Reshaping a minibinder against a DUF433 domain-containing protein

The target was a DUF433 domain-containing protein from Cyanobacteriota, represented by this sequence: MGLVLKQEKPPLHADETGAVRVGQTRVLLETVVRAFQDGAPPEAIVQSYATLSLSDVYNAIGYYLRHRDAVETYLTQREQLAEAVEQRLDSVQSNLSSIRSRLLAQQNQ

The starting design was a minibinder of 66 residues: MSELEIAIRGYVRGYIQLMKETGSLEEASVYYDKFERFMEKVAKVQGLDLEDLLDRFDEIYEEMVR

Co-folded model of the target and the binder:
């Protein structure tokens, strides 16, 4: 009796907003993919996001590597929408953009 | 009111506007994600606890929708 190979779905799900998350966590697919692109190994990613399982991180990265065009299209569309939404809301919430800049310029002393 | 508090309130107001006026869960989701990433940066630069900042969003949200 040899190893039985089962068909498995990637450990990814879209929530009701359309955001793709990893495993049964709130961690976004782009978070894992971005860390991977920056050179982080899966073991370091799990250390940074303790709710993730190592197997889910490896499988999420494997899914990305097998489906680069689809995943990158998804990530690009989300970033474009996020930028457009933020710019639109900034135009009606005066000074929020300048406040963000000042908050990032402050340093802990 | 601190500039940090003003910024968090601005994000909460924007989130509520997206949910109520546009009805777009996707727009609200990506806007919250920008808020969270901004708080990650602020927490690092200012030595603050990210979870405290995210909790503050929820507190203000509950206040504004009452």
């Amino acid at each position: 009796m040899g190893l039985v190979l089962k068909q498995e779905k990637p450990p990814l799900h879209a929530d009701e907003t359309g955001a793709v998350r990893v495993g049964q966590t709130r961690v976004l697919l782009e978070t894992v993919v971005r860390a991977f692109q920056d050179g982080a190994p899966p073991e370091a990613i799990v250390q940074s996001y303790a709710t993730l399982s190592l197997s889910d991180v490896y499988n999420a990265i494997g899914y990305y590597l097998r489906h680069r065009d689809a995943v990158e299209t998804y990530l690009t569309q989300r970033e474009q929408l996020a930028e457009a939404v933020e710019q639109r809301l900034d135009s009606v919430q005066s000074n929020l953009s300048s406040i963000r800049s000042r908050l990032l310029a402050q340093q802990n002393q | 009111m601190s500039e940090l508090e003003i910024a968090i309130r601005g994000y909460v107001r924007g989130y509520i506007q997206l949910m109520k006026e546009t009805g777009s869960l996707e727009e609200a989701s990506v806007y919250y994600d920008k808020f969270e990433r901004f708080m990650e940066k602020v927490a690092k630069v200012q030595g603050l606890d990210l979870e405290d900042l995210l909790d503050r969003f929820d507190e203000i949200y509950e206040e504004m929708v009452r």

The site lay mainly along the target's C-terminal helices, where L81, V85, L89, I99, L103 and L104 offered nonpolar surface among charged residues such as E83, E86, R88 and R102. The binder met it with the first two of its three helices, and also reached target T17, L28 and R34. All structures and effects on binding described here came from computation, not measurement.

The first mutant combined R37I and Q46L in the binder's second helix. R37 had rested against the like-charged target R34, while Q46 had hydrogen-bonded to target Q106 and the backbone of L103. As far as binding went, the pair was predicted to be neutral, and it was not kept. I37 had no stable partner, and L46 simply lay against target Q106. Relief from repulsion may have offset the lost hydrogen bonds, or neither may have mattered much.

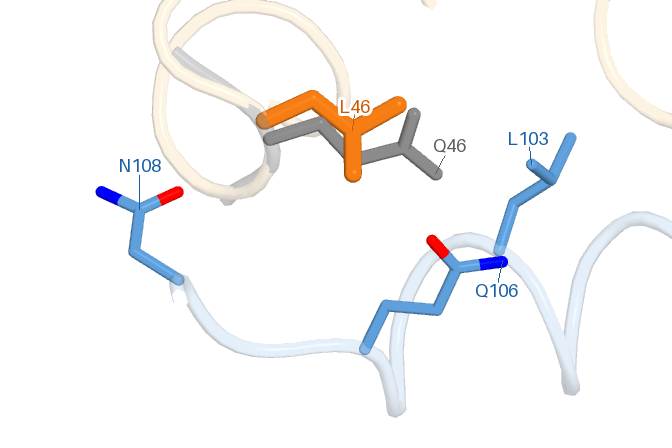
Q46L is shown near target L103, Q106 and N108, with the old side chain gray, the new one orange and the target residues blue. Dashes in these pictures mark polar contacts in a single prediction; the description keeps to bonds found in a majority of the models.

D33A removed a second-helix carboxylate that had touched target L28 and sat close to the negative target E30. With this change made, the binder was expected to grip about as tightly as the starting design, which stayed in place. A33 rested on target E30, and binder Q17 reached target L89. The neighboring like charges apparently had cost little.

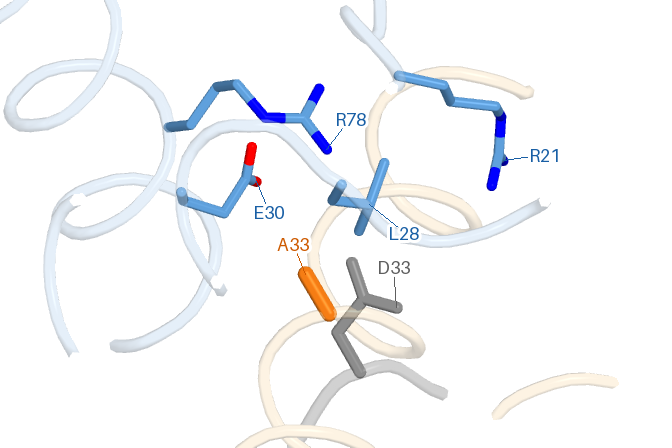
D33A is shown with target R21, L28, E30 and R78.

E26H and Q46Y altered opposite ends of the second helix, where E26 had leaned on target L81 and Q46 had bonded to target L103 and Q106. Introducing them gave far looser predicted binding, and both were dropped. The mutant could not be placed reliably on the target, so there were no contacts to explain the loss.

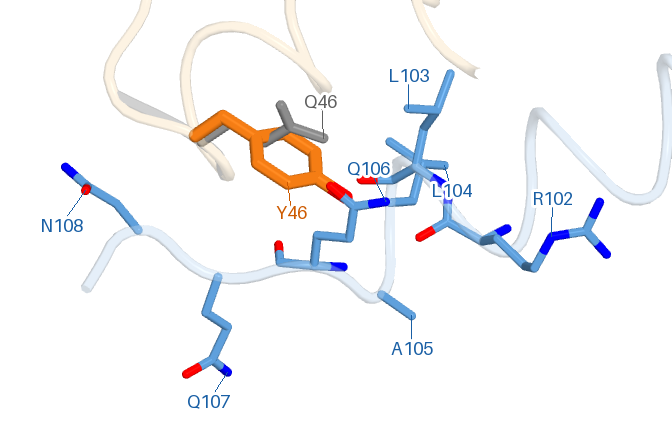
Q46Y is overlaid on the earlier design's pose, beside target residues R102 through N108.

V30K and F38V changed two nonpolar residues of the same helix. V30 had nestled among target R78, L81 and A82, and F38 among target R100, L103 and L104. For binding, the pair was computed to be severely detrimental and was discarded. No dependable bound arrangement emerged. A lysine near target R78 and a gap left by the aromatic ring were both plausible causes.

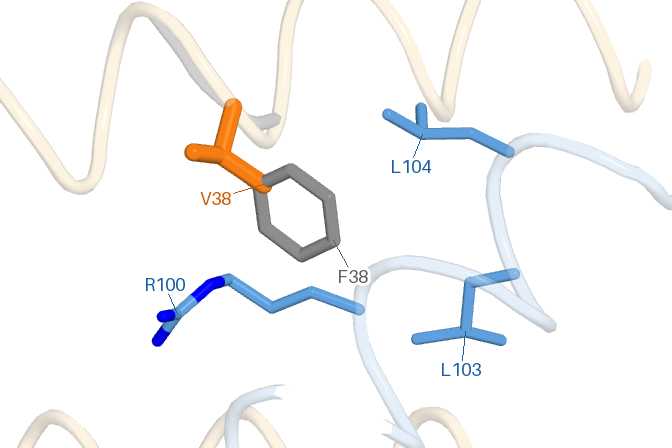
F38V is overlaid on the earlier design's pose, with target R100, L103 and L104.

E26H was then tried alone, replacing the glutamate that lay against target L81. Once it was made, the modelled grip was looser than the starting design's, so the glutamate stayed. H26 still touched target L81 and hydrogen-bonded to the backbone of target T17, but binder Y11 lost its hydrogen bonds to target E86 and R100. A local gain seemed to have unsettled the interface farther away. The steeper fall of the earlier pair suggested that Q46Y had added harm there.

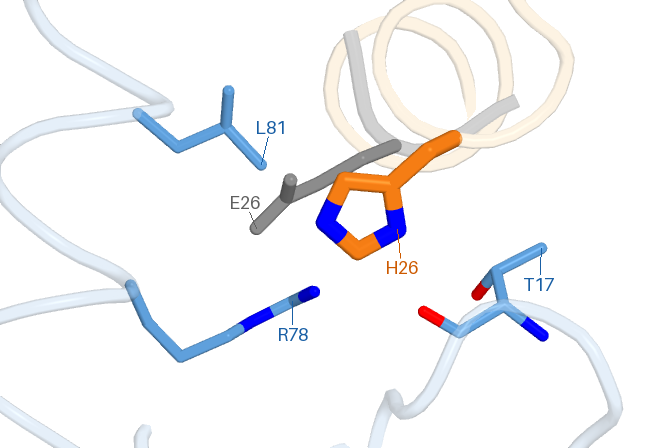
E26H is shown with target T17, R78 and L81.

K34M and V45Y came next, both in the second helix. K34 had formed salt bridges with target E83 and E86, whereas V45 had only grazed the target's C-terminal end. With both introduced, predicted binding held steady, and neither was kept. M34 lay on target A82, V85 and E86, while Y45 met target L104 and made a backbone hydrogen bond with N108. The added packing may have balanced the loss of the salt bridges and of hydrogen bonds from binder G10 and Y11.

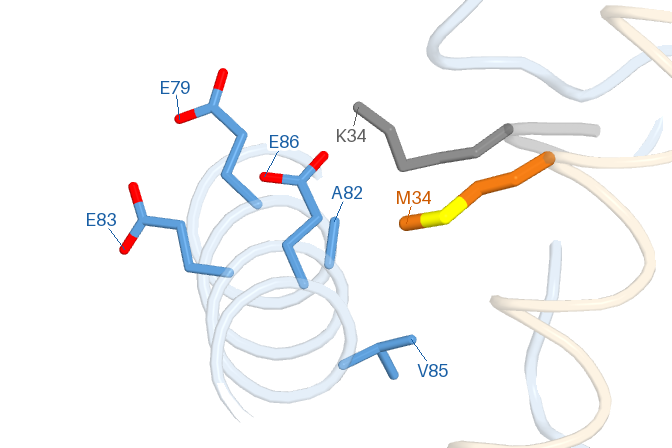
K34M is shown with target E79, A82, E83, V85 and E86.

V45I added a single carbon to that valine, which had skimmed target L104, Q106 and their neighbors. In terms of binding, the change was predicted to be beneficial, and this mutant became the best design so far. I45 settled against target L104 and Q106, and its backbone bonded to that of N108. The longer side chain probably filled space that valine could not, outweighing the loss of binder Q46's bond to target L103 and binder Y11's packing against target R100.

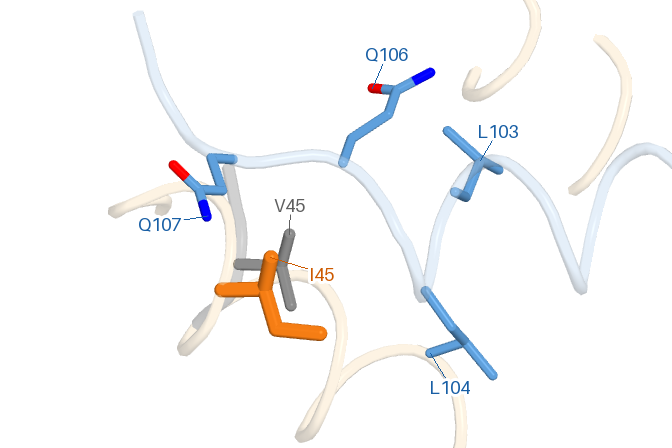
V45I is shown with target L103, L104, Q106 and Q107.

A7R replaced a first-helix alanine that had made only glancing contact with target L96, I99 and L103. After this change, the binder was expected to hold far more loosely than the best design so far, and it was rejected. Its position on the target was uncertain. A long, charged side chain probably fitted poorly in this largely nonpolar spot near target R100, so light contact need not mean spare room.

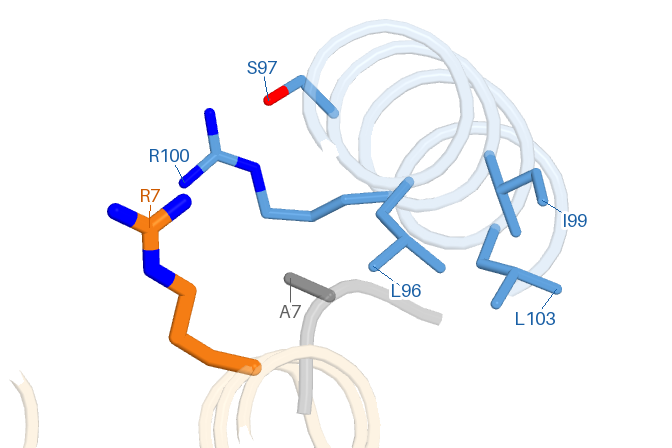
A7R is shown with target L96, S97, I99, R100 and L103.

E3D and K41R both preserved charge. In the first helix, E3 had touched target I99 and paired with R102, and in the second, K41 had rested on target L104. Introducing the two gave looser computed binding, and they were set aside. Those interactions all survived, and D3 also reached target L103, so the contacts did not explain the decline.

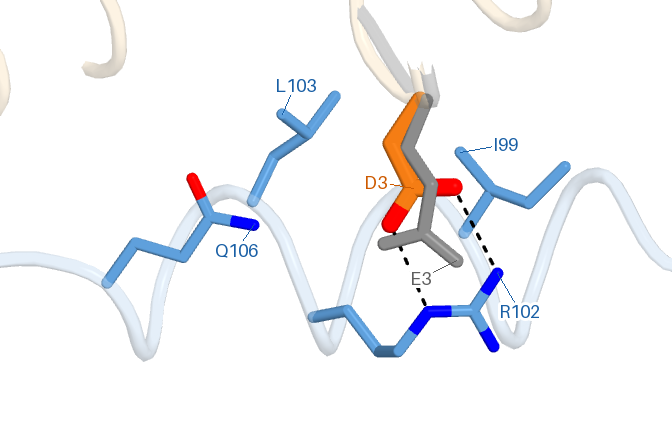
E3D is shown with target I99, R102, L103 and Q106.

E3D was also paired with R13S, at a first-helix position that had just brushed target Q93. As far as binding went, this combination was predicted to be detrimental and was not adopted. D3 kept the bridge to target R102 and S13 stayed peripheral, but binder Y11, S29 and D33 lost polar links to target R100, T17 and R78, respectively. The shorter aspartate was the common suspect in these two mutants, although it was never tested alone.

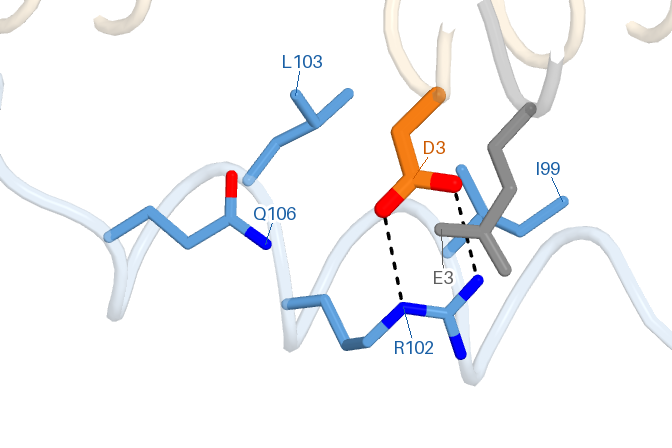
E3D is shown in this mutant beside target I99, R102, L103 and Q106.

G14N, L25Q and F38R spanned the first two helices. G14 had lain near target L89 and Q93, L25 on target T17, and F38 against target R100, L103 and L104. With all three made, the predicted grip was much looser than that of the best design so far, and none was kept. No trustworthy complex was obtained. Losing the ring at binder position 38 may again have hurt, now with a positive charge beside target R100, but the other changes could have shared the blame.

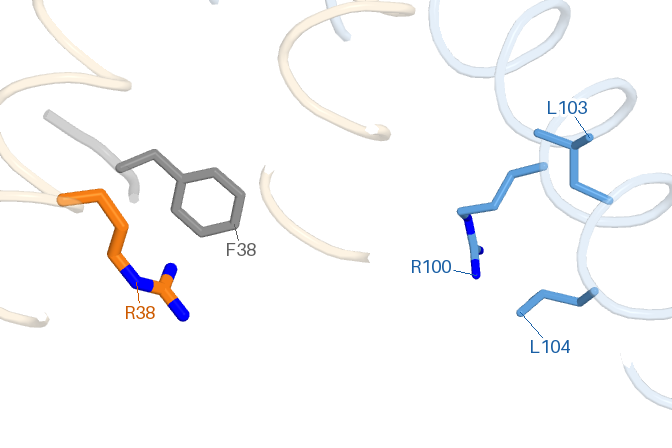
F38R is shown with target R100, L103 and L104.

D33A returned alongside K34R. In the best design so far, D33 had sat by target L28 and E30 and paired with R78, while K34 had bridged to target E79 and E86. Introducing both gave tighter predicted binding, and they were carried forward with V45I. A33 made little contact, but binder R34 engaged target E79, E83 and E86, and binder S29 and V30 picked up target R78. Arginine's broad charged group plausibly suited this acidic patch. D33A had been neutral alone, which pointed toward K34R, though that test used an earlier design and the two may have cooperated.

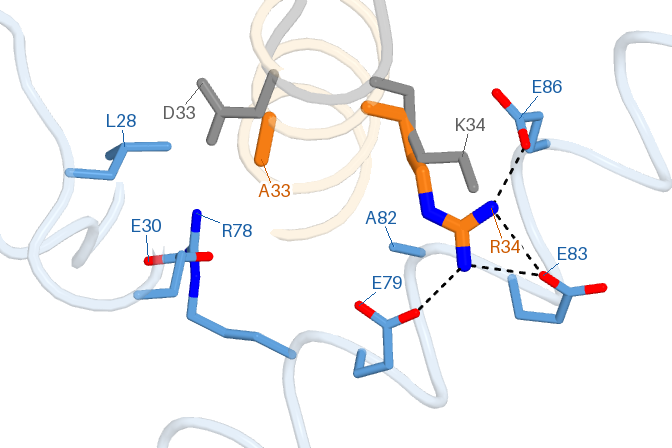
K34R and D33A are shown with target L28, E30, R78, E79, A82, E83 and E86.

R37I was next made by itself. Binder R37 had been close to target R34 while forming a salt bridge with target E79. For binding, the change was computed to be neutral, so the arginine remained. I37 found no lasting contact, and binder R34 lost its own bridge to target E79. Removing an attraction and a repulsion together may have left little net effect.

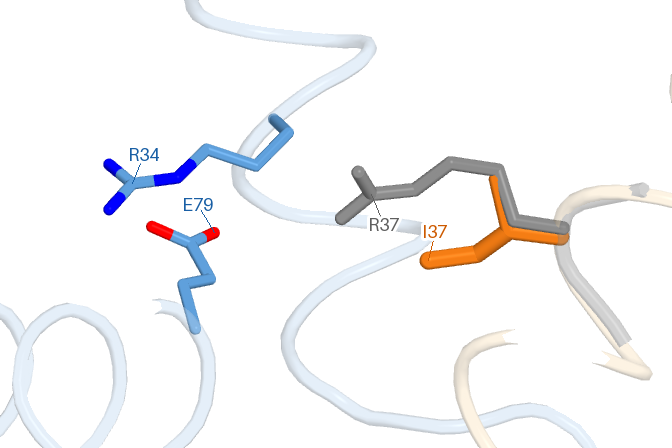
R37I is shown with target R34 and E79.

L25I, A33I and F38Y all lay in the second helix. L25 had touched target T17, A33 had hardly reached target L28, and F38 had covered target R100, L103 and L104. Once they were made, the binder was expected to grip more loosely than the best design so far, and they were dropped. I25 kept target T17 and I33 gained L28, but Y38 no longer lay against target L103, and binder G10 and Y11 lost bonds to target Q93 and E86. The added hydroxyl or the branched isoleucines may have shifted the fit.

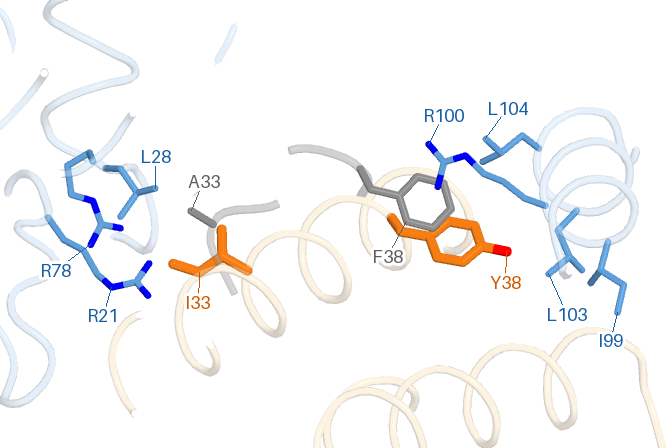
F38Y and A33I are shown with target R21, L28, R78, I99, R100, L103 and L104.

E3F put an aromatic ring in place of the glutamate that had touched target I99 and paired with R102. Introducing it gave far looser modelled binding, and it was rejected. F3 lay against target I99, R102 and L103, but the salt bridge was gone, as were distant bridges from binder R34 to target E79 and binder D55 to target R26. Extra nonpolar contact apparently could not replace a well-placed charge pair.

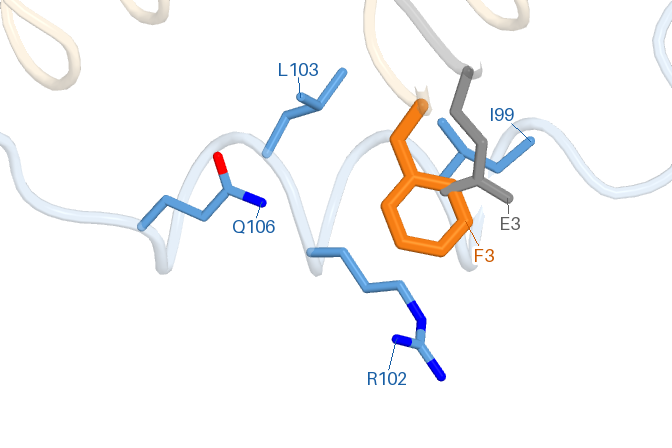
E3F is shown with target I99, R102, L103 and Q106.

A7Y and Y11D in the first helix were combined with V30L in the second. A7 had scarcely met the target, Y11 had bonded to target E86 and R100 while resting on L96, and V30 had sat among target R78, L81 and A82. In terms of binding, the set was predicted to be strongly detrimental and was discarded. Y7 gained packing and L30 kept valine's partners, but D11 made almost no contact. Losing Y11's interactions was a likely cause, though bulk at binder position 7 or 30 could have contributed.

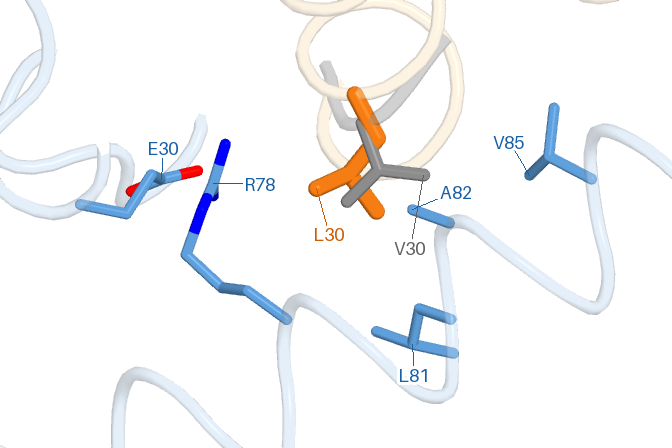
V30L is shown with target E30, R78, L81, A82 and V85.

G10L and Q17V in the first helix came with Q46K in the second. G10 had made a backbone hydrogen bond to target Q93, Q17 had grazed target L89 and V92, and Q46 had bonded to target Q106. With these changes made, the predicted grip was tighter than that of the best design so far, and all three were kept. L10 retained the backbone bond and added packing against target Q93 and L96, while V17 and K46 made little or no contact. Leucine may have filled a gap and steadied the helix better than glycine, but its contribution was not isolated.

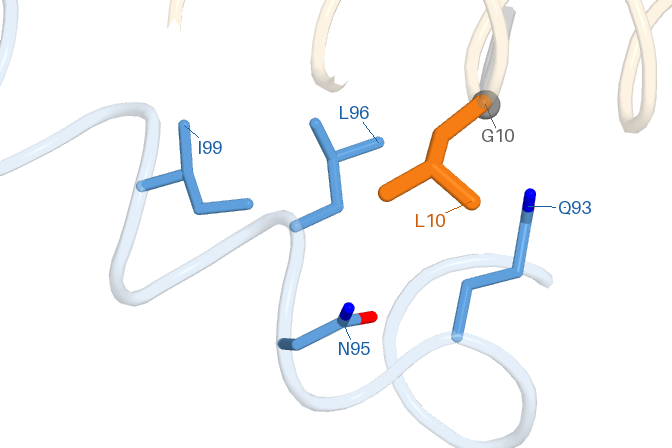
G10L is shown with target Q93, N95, L96 and I99.

The best design overall carried G10L, Q17V, D33A, K34R, V45I and Q46K. It was predicted to bind far better than the starting design, with a confidently modelled interface.

Its sequence was: MSELEIAIRLYVRGYIVLMKETGSLEEASVYYARFERFMEKVAKIKGLDLEDLLDRFDEIYEEMVR

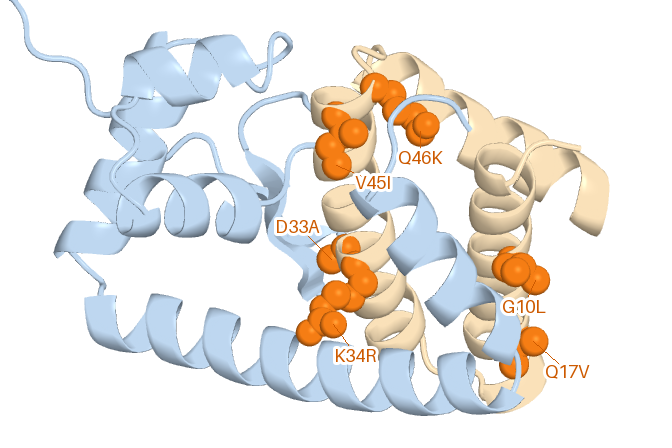
The whole final complex is shown with the target pale blue, the binder pale orange and the side chains that differ from the start as orange spheres.

Taken together, the predictions favored a binder that covered the target's nonpolar helical surface and matched the charges beside it. On the binder's first helix, that meant glutamate at position 3 for target R102, a small residue at 7, and tyrosine at 11 for target E86 and R100, with leucine at 10 a likely asset. On the second, it meant glutamate at 26, valine at 30, arginine at 34 for the acidic patch, phenylalanine at 38, and isoleucine at 45 against target L104. Single changes supported the choices at 3, 7, 26 and 45, while the others were inferred from combinations. Binder L18, E27 and Y31, and the third-helix acids E51, D55 and D58 around target R26, also formed part of the interface but were never varied.

Binder positions 33 and 37 tolerated losing their charge. The predictions disfavored a large charged residue at 7, an aromatic ring at 3 and histidine at 26, as well as every combination that replaced binder Y11 or F38. They tended to reward added contact when the existing polar links along the interface largely survived.